Shaping an antibody against a bacterial cupin

An arginine sits on a strand in the middle of this binding site, offering a partner three things at once: a positive tip, a long hydrocarbon stem and a backbone that can hydrogen bond. It belongs to a bacterial mannose-6-phosphate isomerase-like protein of the cupin superfamily, and the binder is an antibody Fv. Every structure and binding effect described here is computed, not measured.

The target: MRHQRLRFGRGFRVLFEHRRVQAAQMVLAPGASEGGEGNRHRGADQWLYVVSGNGVAIVAGRRQRLAPGSLLLVERGEEHEIRNTGRTPLRTVNFYAPPAYTGAGKERPAGRPR

The starting antibody: VH: QVQLQESGPGLVKPSETLSLTCTVSGFSDKDDFYHWVRQAPGKGLEWLGVILGLKMEFYNTPFTSRLTISVDTSKNQFSLKLSSVTAADTAVYYCARTAPFFKVHWGQGTLVTVSS VL: EIVLTQSPDFQSVTPKEKVTITCRASQSVGKSLHWYQQKPDQSPKLLIKHASTLVSGIPSRFSGSGSGTDFTLTINSLEAEDAATYYCQQSLELTRTFGQGTKLEIK

Structure prediction before any mutation:
Amino acid sequence: MRHQRLRFGRGFRVLFEHRRVQAAQMVLAPGASEGGEGNRHRGADQWLYVVSGNGVAIVAGRRQRLAPGSLLLVERGEEHEIRNTGRTPLRTVNFYAPPAYTGAGKERPAGRPR
Amino acid sequence: QVQLQESGPGLVKPSETLSLTCTVSGFSDKDDFYHWVRQAPGKGLEWLGVILGLKMEFYNTPFTSRLTISVDTSKNQFSLKLSSVTAADTAVYYCARTAPFFKVHWGQGTLVTVSS
Amino acid sequence: EIVLTQSPDFQSVTPKEKVTITCRASQSVGKSLHWYQQKPDQSPKLLIKHASTLVSGIPSRFSGSGSGTDFTLTINSLEAEDAATYYCQQSLELTRTFGQGTKLEIK
């Protein structure tokens, strides 16, 4: 069993990785964004769950409002950006299948499931 | 093509309120961020504040007591009011818009001189 | 507040030379670092976004690199029209901040 109580510090942090799934947290301050042009996970799907806060996801040119309880699937190859359009931190938990980042937070090459 | 244009008085007396308007060639999306930035003569760029989602204003800390940013969507405008100005507030004032994927548009800027 | 410190403040350069400008952040900004060019009496013009992505329409002699706290703007084979002031800017935090600027002049 592995356990970690999330503190939701600002930014992106890899949490757990096991076989085909990687967990990470992403916390955006009000007015911050993550991703953008060319941002896509060619080899991994991303599941994003909103713990608290509000924002918008732009995925392959389509907009989706984010609120607590939102669950978003970004499929591999989809260009995306997450924007915090709210007044409080946007706190999310993310799962990449297969793993997409090193422990230091650098994106791995596409097409490399573990 | 989004265009932004600043307008307002070029001269303001000390202790009065500096008031500027940015006319946008159409607000295309409420998820865009609208900024005011200034540049004192011979100096660098200074971020003043932003309006998010056409509803929520955030100001750079030194300006929280003097700065108001507002929006009028019916006129395609957002505005800046800076109260109790001094000579230190003399600058070129820019409005700017940031859209998703860091698409940025700047106004041409307008010089405001604070002089008695 | 995230402070961005550029180096050098000023550089006199000869056409065709390679020019390197650095930007150091007081804390990590990931890749949320952008480069602007500003010519006299003009608005800032975006050159590089997200540390290394060249903006459409910007000449390929411009490039950017870095992540975290240390970033570089490079101009390979400087052109006379590149004489301008260059600014880095971070968008990680709500309070956006700019570097103090680097002025390039043609020798």

Numbering runs sequentially along each chain. Antibody residues are marked heavy or light, and all others belong to the target. The central arginine is Arg83, and the site also includes Arg10, Arg63, Arg65, Arg87 and the hydrophobic pair Val56 and Ile58. Each variant is compared with the best design so far, called the reference, and only an improvement replaces it.

Heavy Met56 rests against the target loop at Gly86 and Arg87. Would heavy M56I likely compromise the antibody's hold? Unlikely; the hold is predicted to tighten, and this becomes the reference. Isoleucine meets the same residues, perhaps giving up less freedom than flexible methionine to do so.

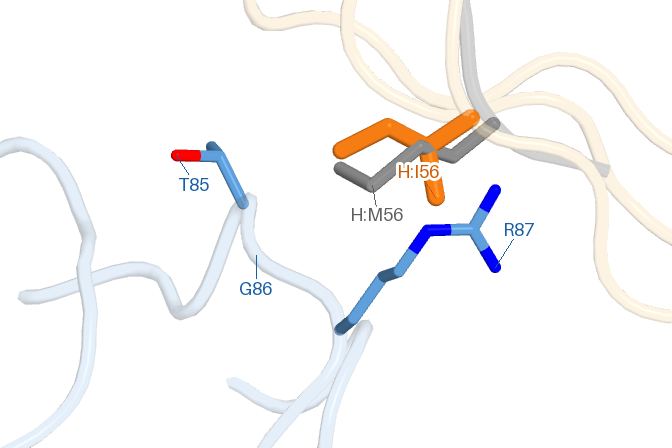
Heavy M56I, with the old side chain gray, the new one orange and target Thr85, Gly86 and Arg87 blue. These views use one predicted model apiece and draw its polar contacts as dashes; the text follows the consensus of the predictions, so the two can differ.

Heavy Phe33 lies against Gly31, Arg83 and Thr85, and heavy Pro100 against Ile58 and Arg83. Would you expect heavy F33L+P100E to help the antibody engage? No, it should hinder engagement. The glutamate pairs with Arg63 but leaves Arg83, which also loses its hydrogen bond to the heavy Thr98 backbone. The leucine misses Thr85, though heavy Leu52 picks it up. Either swap could be responsible.

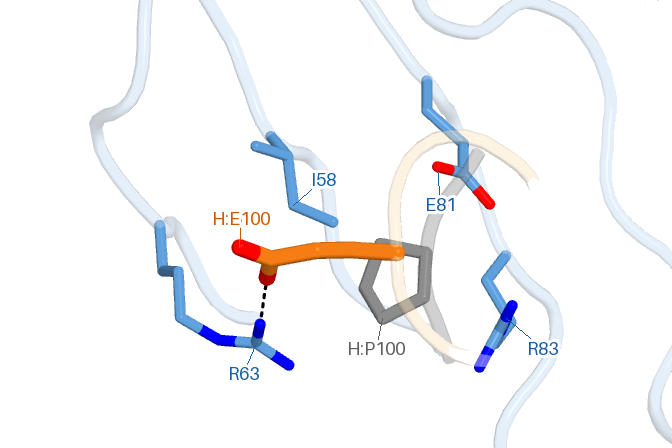
Heavy P100E beside target Ile58, Arg63, Glu81 and Arg83.

Heavy Phe58 touches Pro30 and Arg87, while heavy Pro100 still sits on Ile58 and Arg83. Does heavy F58H+P100Y improve binding? No, predicted binding is far worse. The complex cannot be modelled reliably, so there are no contacts to explain why.

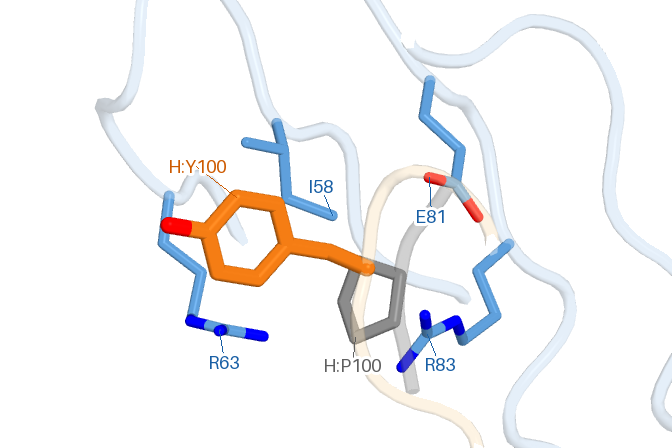
Heavy P100Y with target Ile58, Arg63, Glu81 and Arg83.

Heavy Ser28 makes no lasting contact with the target. Would heavy S28L weaken the hold? Unlikely; the computed hold tightens, and the swap joins the reference. Leucine also stays clear of the target, and light Glu93 loses some packing against Arg10, so the contacts do not explain the gain.

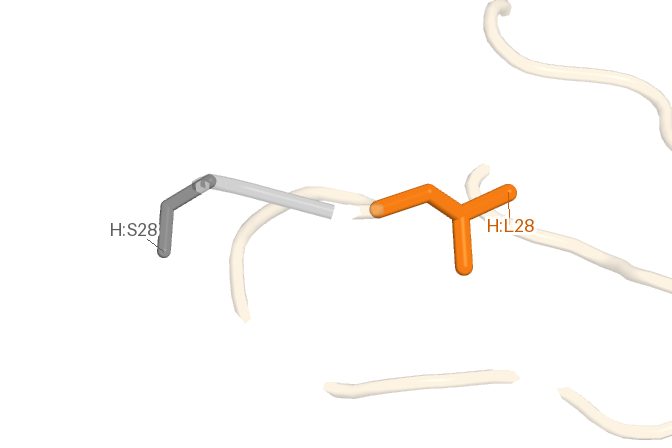
Heavy S28L, with the old antibody laid onto the new pose and no target residue near enough to draw.

Light Leu92 only grazes Ala32. Should light L92E help engagement? No, predicted engagement seems unaffected, and the reference stands. The glutamate forms a salt bridge with Arg10, while light Lys49 loses packing against Glu37. The new charge pair may only just repay the cost of shedding water.

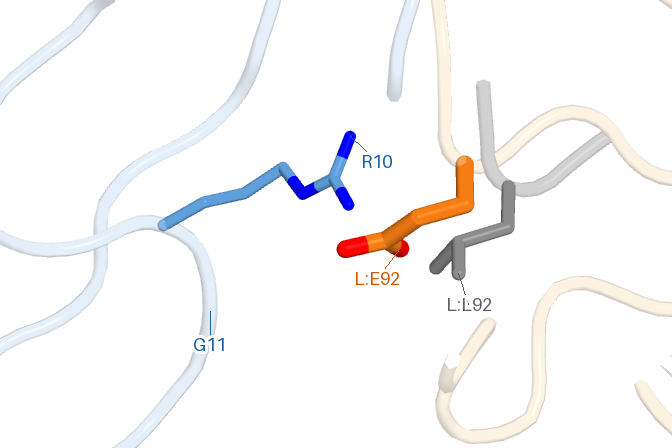
Light L92E beside target Arg10 and Gly11.

Heavy Asp31 touches Val56 and forms salt bridges with Arg63 and Arg65, and heavy Pro100 covers Ile58 and Arg83. Does heavy D31Y+P100Y improve binding? No, it makes modelled binding worse. Heavy Tyr31 keeps the packing and a backbone hydrogen bond to Arg83 but forfeits the salt bridges, and heavy Tyr100 retains only Ile58. Lost charge pairing is a plausible cause, though the swaps are not separated.

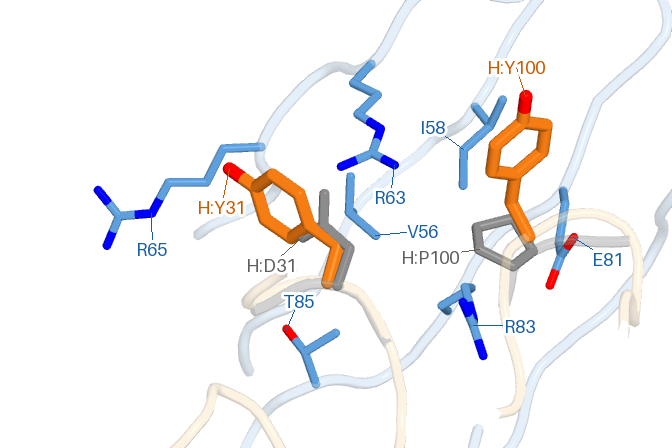
Heavy D31Y+P100Y among target Val56, Ile58, Arg63, Arg65 and Arg83.

Would heavy P100D alone, replacing the ring that lies on Ile58 and Arg83, compromise the hold? Yes, it is predicted to. The aspartate keeps Ile58, and both it and heavy Asp32 gain salt bridges to Arg63 and Arg83. Yet the packing against Arg83 disappears, along with the backbone bond from heavy Thr98. In this version of the loop, proline's shape may be worth more than added charge pairs.

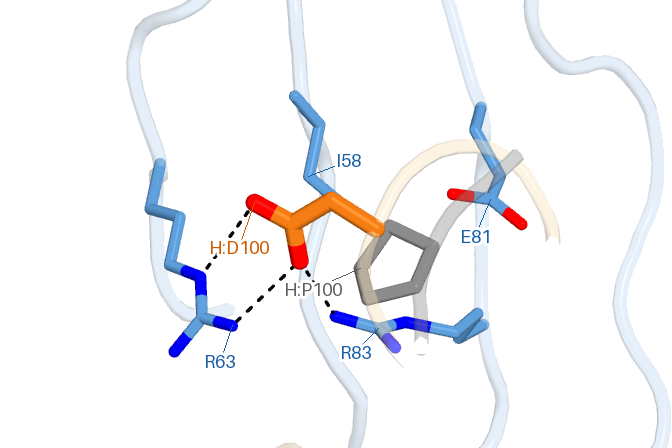
Heavy P100D beside target Ile58, Arg63, Glu81 and Arg83.

Heavy Gly53 brushes Thr85, and heavy Thr98 bonds to Arg83 through its backbone. Would you expect heavy G53N+T98E to help? Yes, it should, and both swaps enter the reference. The contacts are unchanged. Extra negative charge near so many arginines might contribute, but no new salt bridge appears and neither swap can take sole credit.

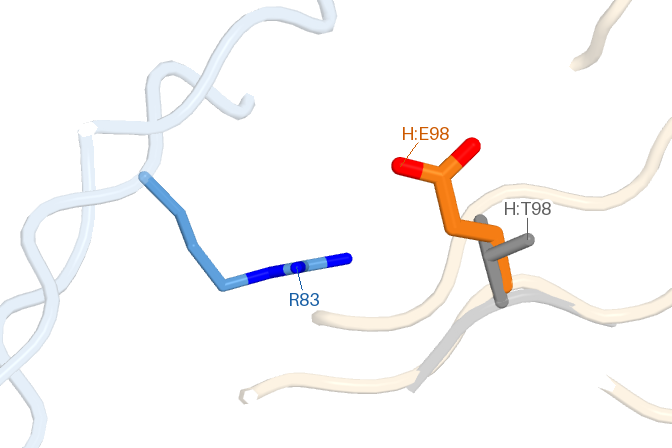
Heavy T98E next to target Arg83.

Heavy Glu98 now makes that backbone bond, while light His50 has no stable contact in the reference. Does heavy E98V + light H50Q improve binding? No, the prediction is roughly neutral. Valine keeps the bond to Arg83, and glutamine skims Ser33 and Gly35. Since threonine, glutamate and valine all support the bond, the backbone may matter more than the charge at heavy position 98.

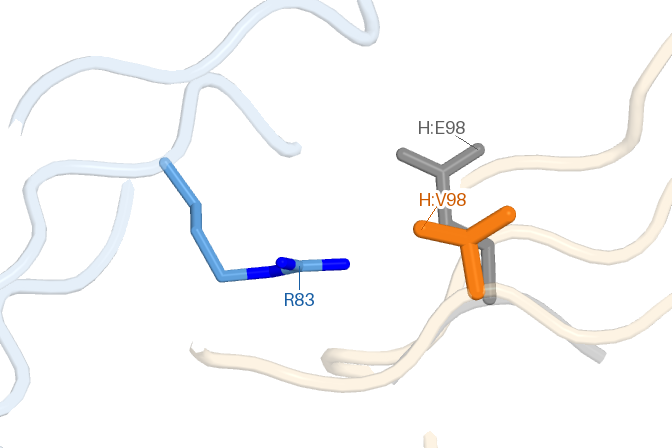
Heavy E98V next to target Arg83.

In the current reference, light Leu92 lightly touches Ala29 and Ala32. Would light L92E loosen the hold in this setting? Unlikely; the computed hold stays about the same. The salt bridge to Arg10 forms again without evident benefit, so leucine stays.

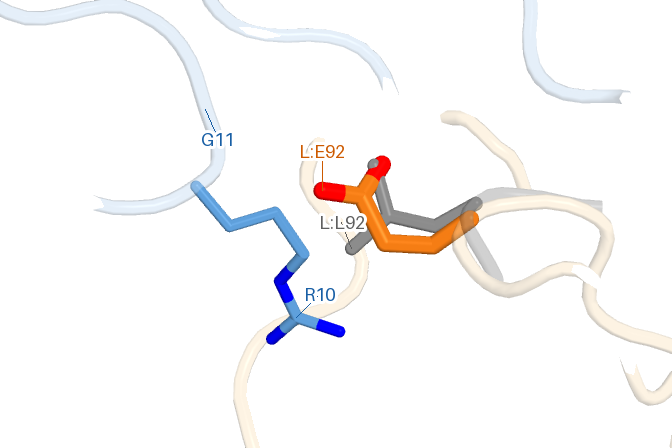
Light L92E with target Arg10 and Gly11.

Heavy Glu57 lies between two contact residues but has no consistent target partner itself. Would you expect heavy E57A to help? No, modelled engagement seems unaffected. Alanine finds no partner either, which suggests this side chain contributes little to the interface.

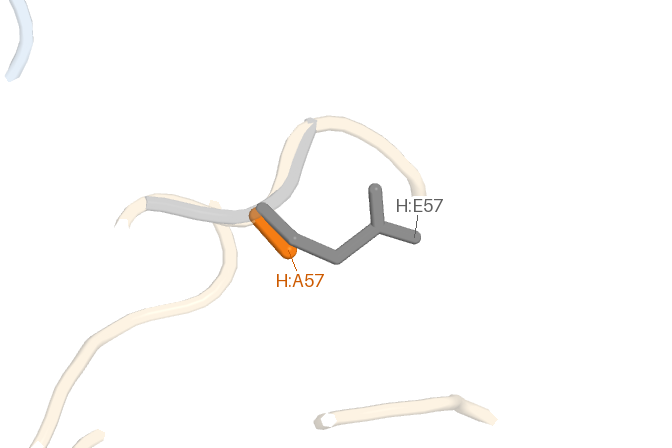
Heavy E57A, with no target residue close enough to show.

Heavy Phe101 nestles against Ile58, Glu79, His80 and Glu81, while light Thr95 is off the interface. Does heavy F101Q + light T95P improve binding? Yes, predicted binding improves, and both swaps are carried forward. Glutamine keeps the backbone hydrogen bond to Glu81 but settles against Gly36 and Glu37. A polar side chain may suit this acidic corner, or proline may steady the light-chain loop; the pair leaves that open.

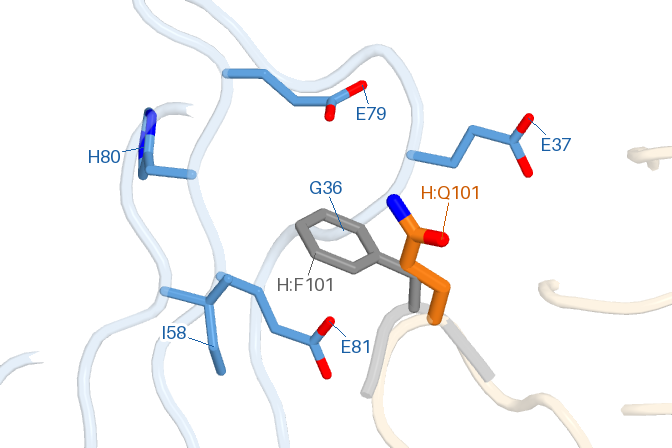
Heavy F101Q among target Gly36, Glu37, Ile58, Glu79, His80 and Glu81.

Heavy Leu52 covers Pro30, Gly31 and Thr85. Would heavy L52S compromise the hold? Yes, a weaker hold is expected. Serine hydrogen bonds to the Thr85 backbone and light Leu94 reaches Gly31, but these apparently cannot replace a hydrophobic side chain spanning two stretches of the target.

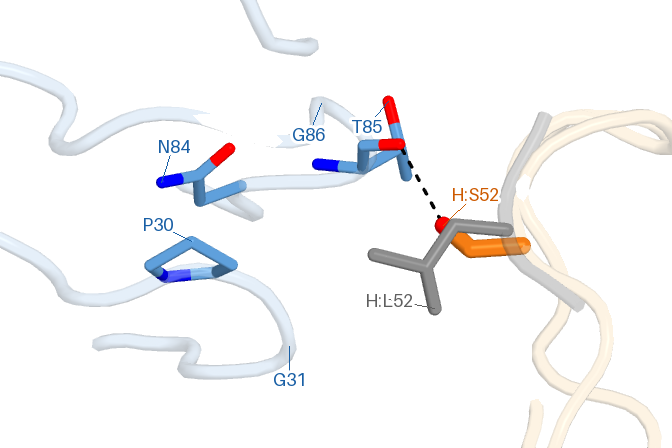
Heavy L52S beside target Pro30, Gly31 and Thr85.

Heavy Pro100 still meets Ile58 and Arg83, and light Leu92 grazes Ala29 and Ala32. Should heavy P100E + light L92G help engagement? No, it is predicted to change little. Glutamate again trades Arg83 packing for an Arg63 salt bridge, and glycine makes only glancing contacts. Heavy Leu52 leaves Gly31, but the heavy Ala99 backbone now bonds to Arg83 and heavy Gln101 to Glu79, which may compensate.

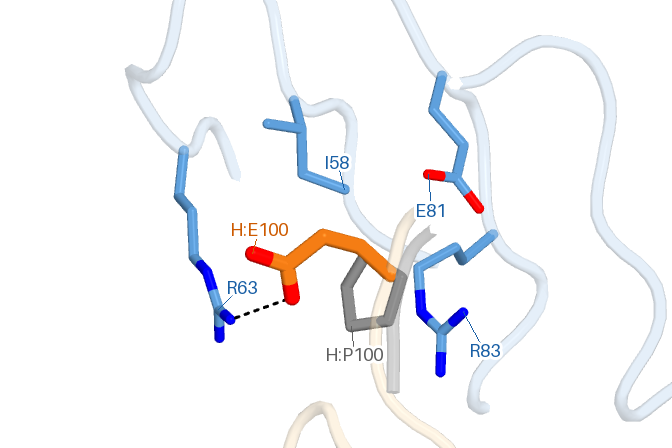
Heavy P100E with target Ile58, Arg63, Glu81 and Arg83.

Light Lys49 forms a salt bridge with Glu37, and heavy Pro100 retains Ile58 and Arg83. Does heavy P100Y + light K49H improve binding? No, the computed effect is roughly neutral. Histidine hydrogen bonds to Glu37, tyrosine touches only Ile58, and heavy Ala99 again bonds to Arg83. The loop may now tolerate losing proline better, although the accompanying swaps also differ from before.

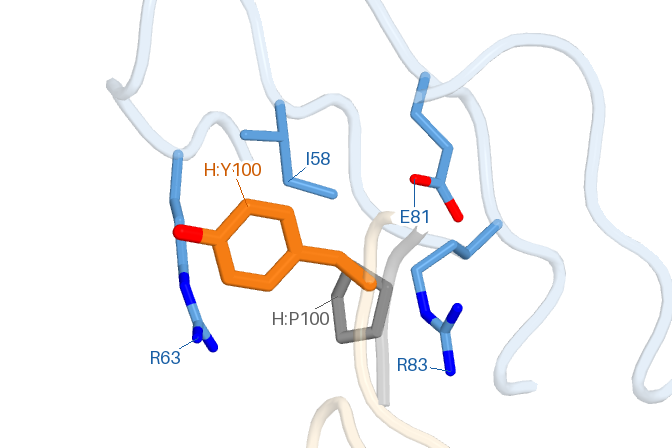
Heavy P100Y beside target Ile58, Arg63, Glu81 and Arg83.

Heavy Ile56 leans on Gly86 and Arg87. Would heavy I56P compromise the hold? Yes, and the predicted loss is large. Proline loses contact with that loop, and new contacts elsewhere with Arg63 and Arg83 do not make up for it. It probably lacks the reach of methionine or isoleucine, and may distort the backbone too.

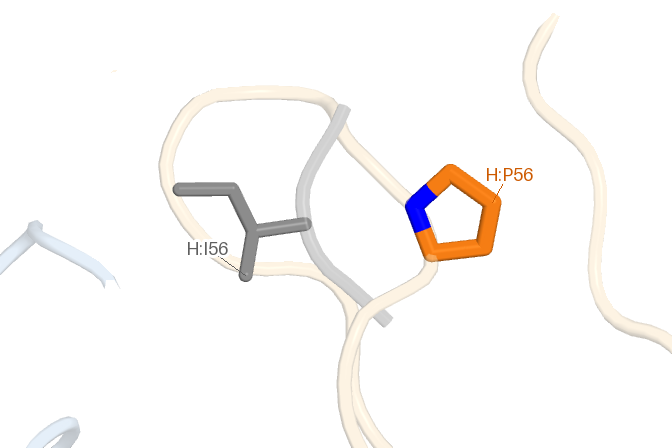
Heavy I56P near target Thr85, Gly86 and Arg87, with the old antibody laid onto the new pose.

The best design in the series carries heavy S28L+G53N+M56I+T98E+F101Q and light T95P. It is predicted to bind far better than the start, with a confidently modelled interface.

Its sequence: VH: QVQLQESGPGLVKPSETLSLTCTVSGFLDKDDFYHWVRQAPGKGLEWLGVILNLKIEFYNTPFTSRLTISVDTSKNQFSLKLSSVTAADTAVYYCAREAPQFKVHWGQGTLVTVSS VL: EIVLTQSPDFQSVTPKEKVTITCRASQSVGKSLHWYQQKPDQSPKLLIKHASTLVSGIPSRFSGSGSGTDFTLTINSLEAEDAATYYCQQSLELPRTFGQGTKLEIK

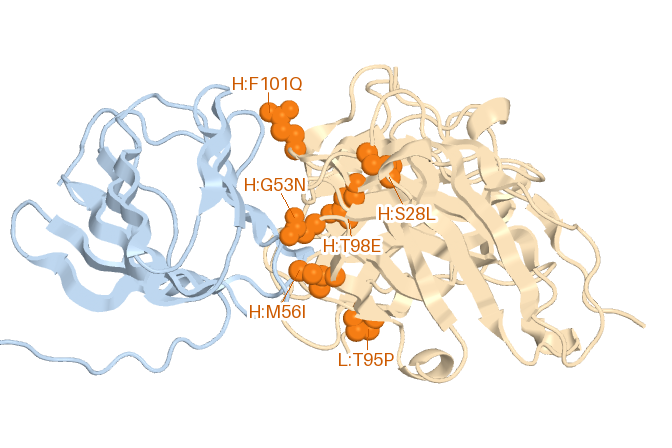
The final complex, with the target pale blue, the antibody pale orange and side chains that differ from the start as orange spheres.

For this target, the predictions favor a binder that surrounds Arg83 with packing and backbone hydrogen bonds. Here phenylalanine at heavy 33 and proline at heavy 100 supply the packing, and heavy 31 and 98 supply the bonds. Proline is the safest choice at heavy 100, though some combinations tolerate its loss. Aspartates at heavy 29 and 31 meet the Arg63 and Arg65 patch, and glutamine at heavy 101 suits the acidic corner, at least alongside proline at light 95.

The predictions also favor hydrophobic cover over Pro30, Gly31 and the Thr85 to Arg87 loop, with leucine at heavy 52, isoleucine at heavy 56 and probably phenylalanine at heavy 58. They argue against serine at heavy 52, against proline at heavy 56, and against adding an acid simply because an arginine is within reach: no variant that gains a salt bridge at light 92 or heavy 100 improves predicted binding.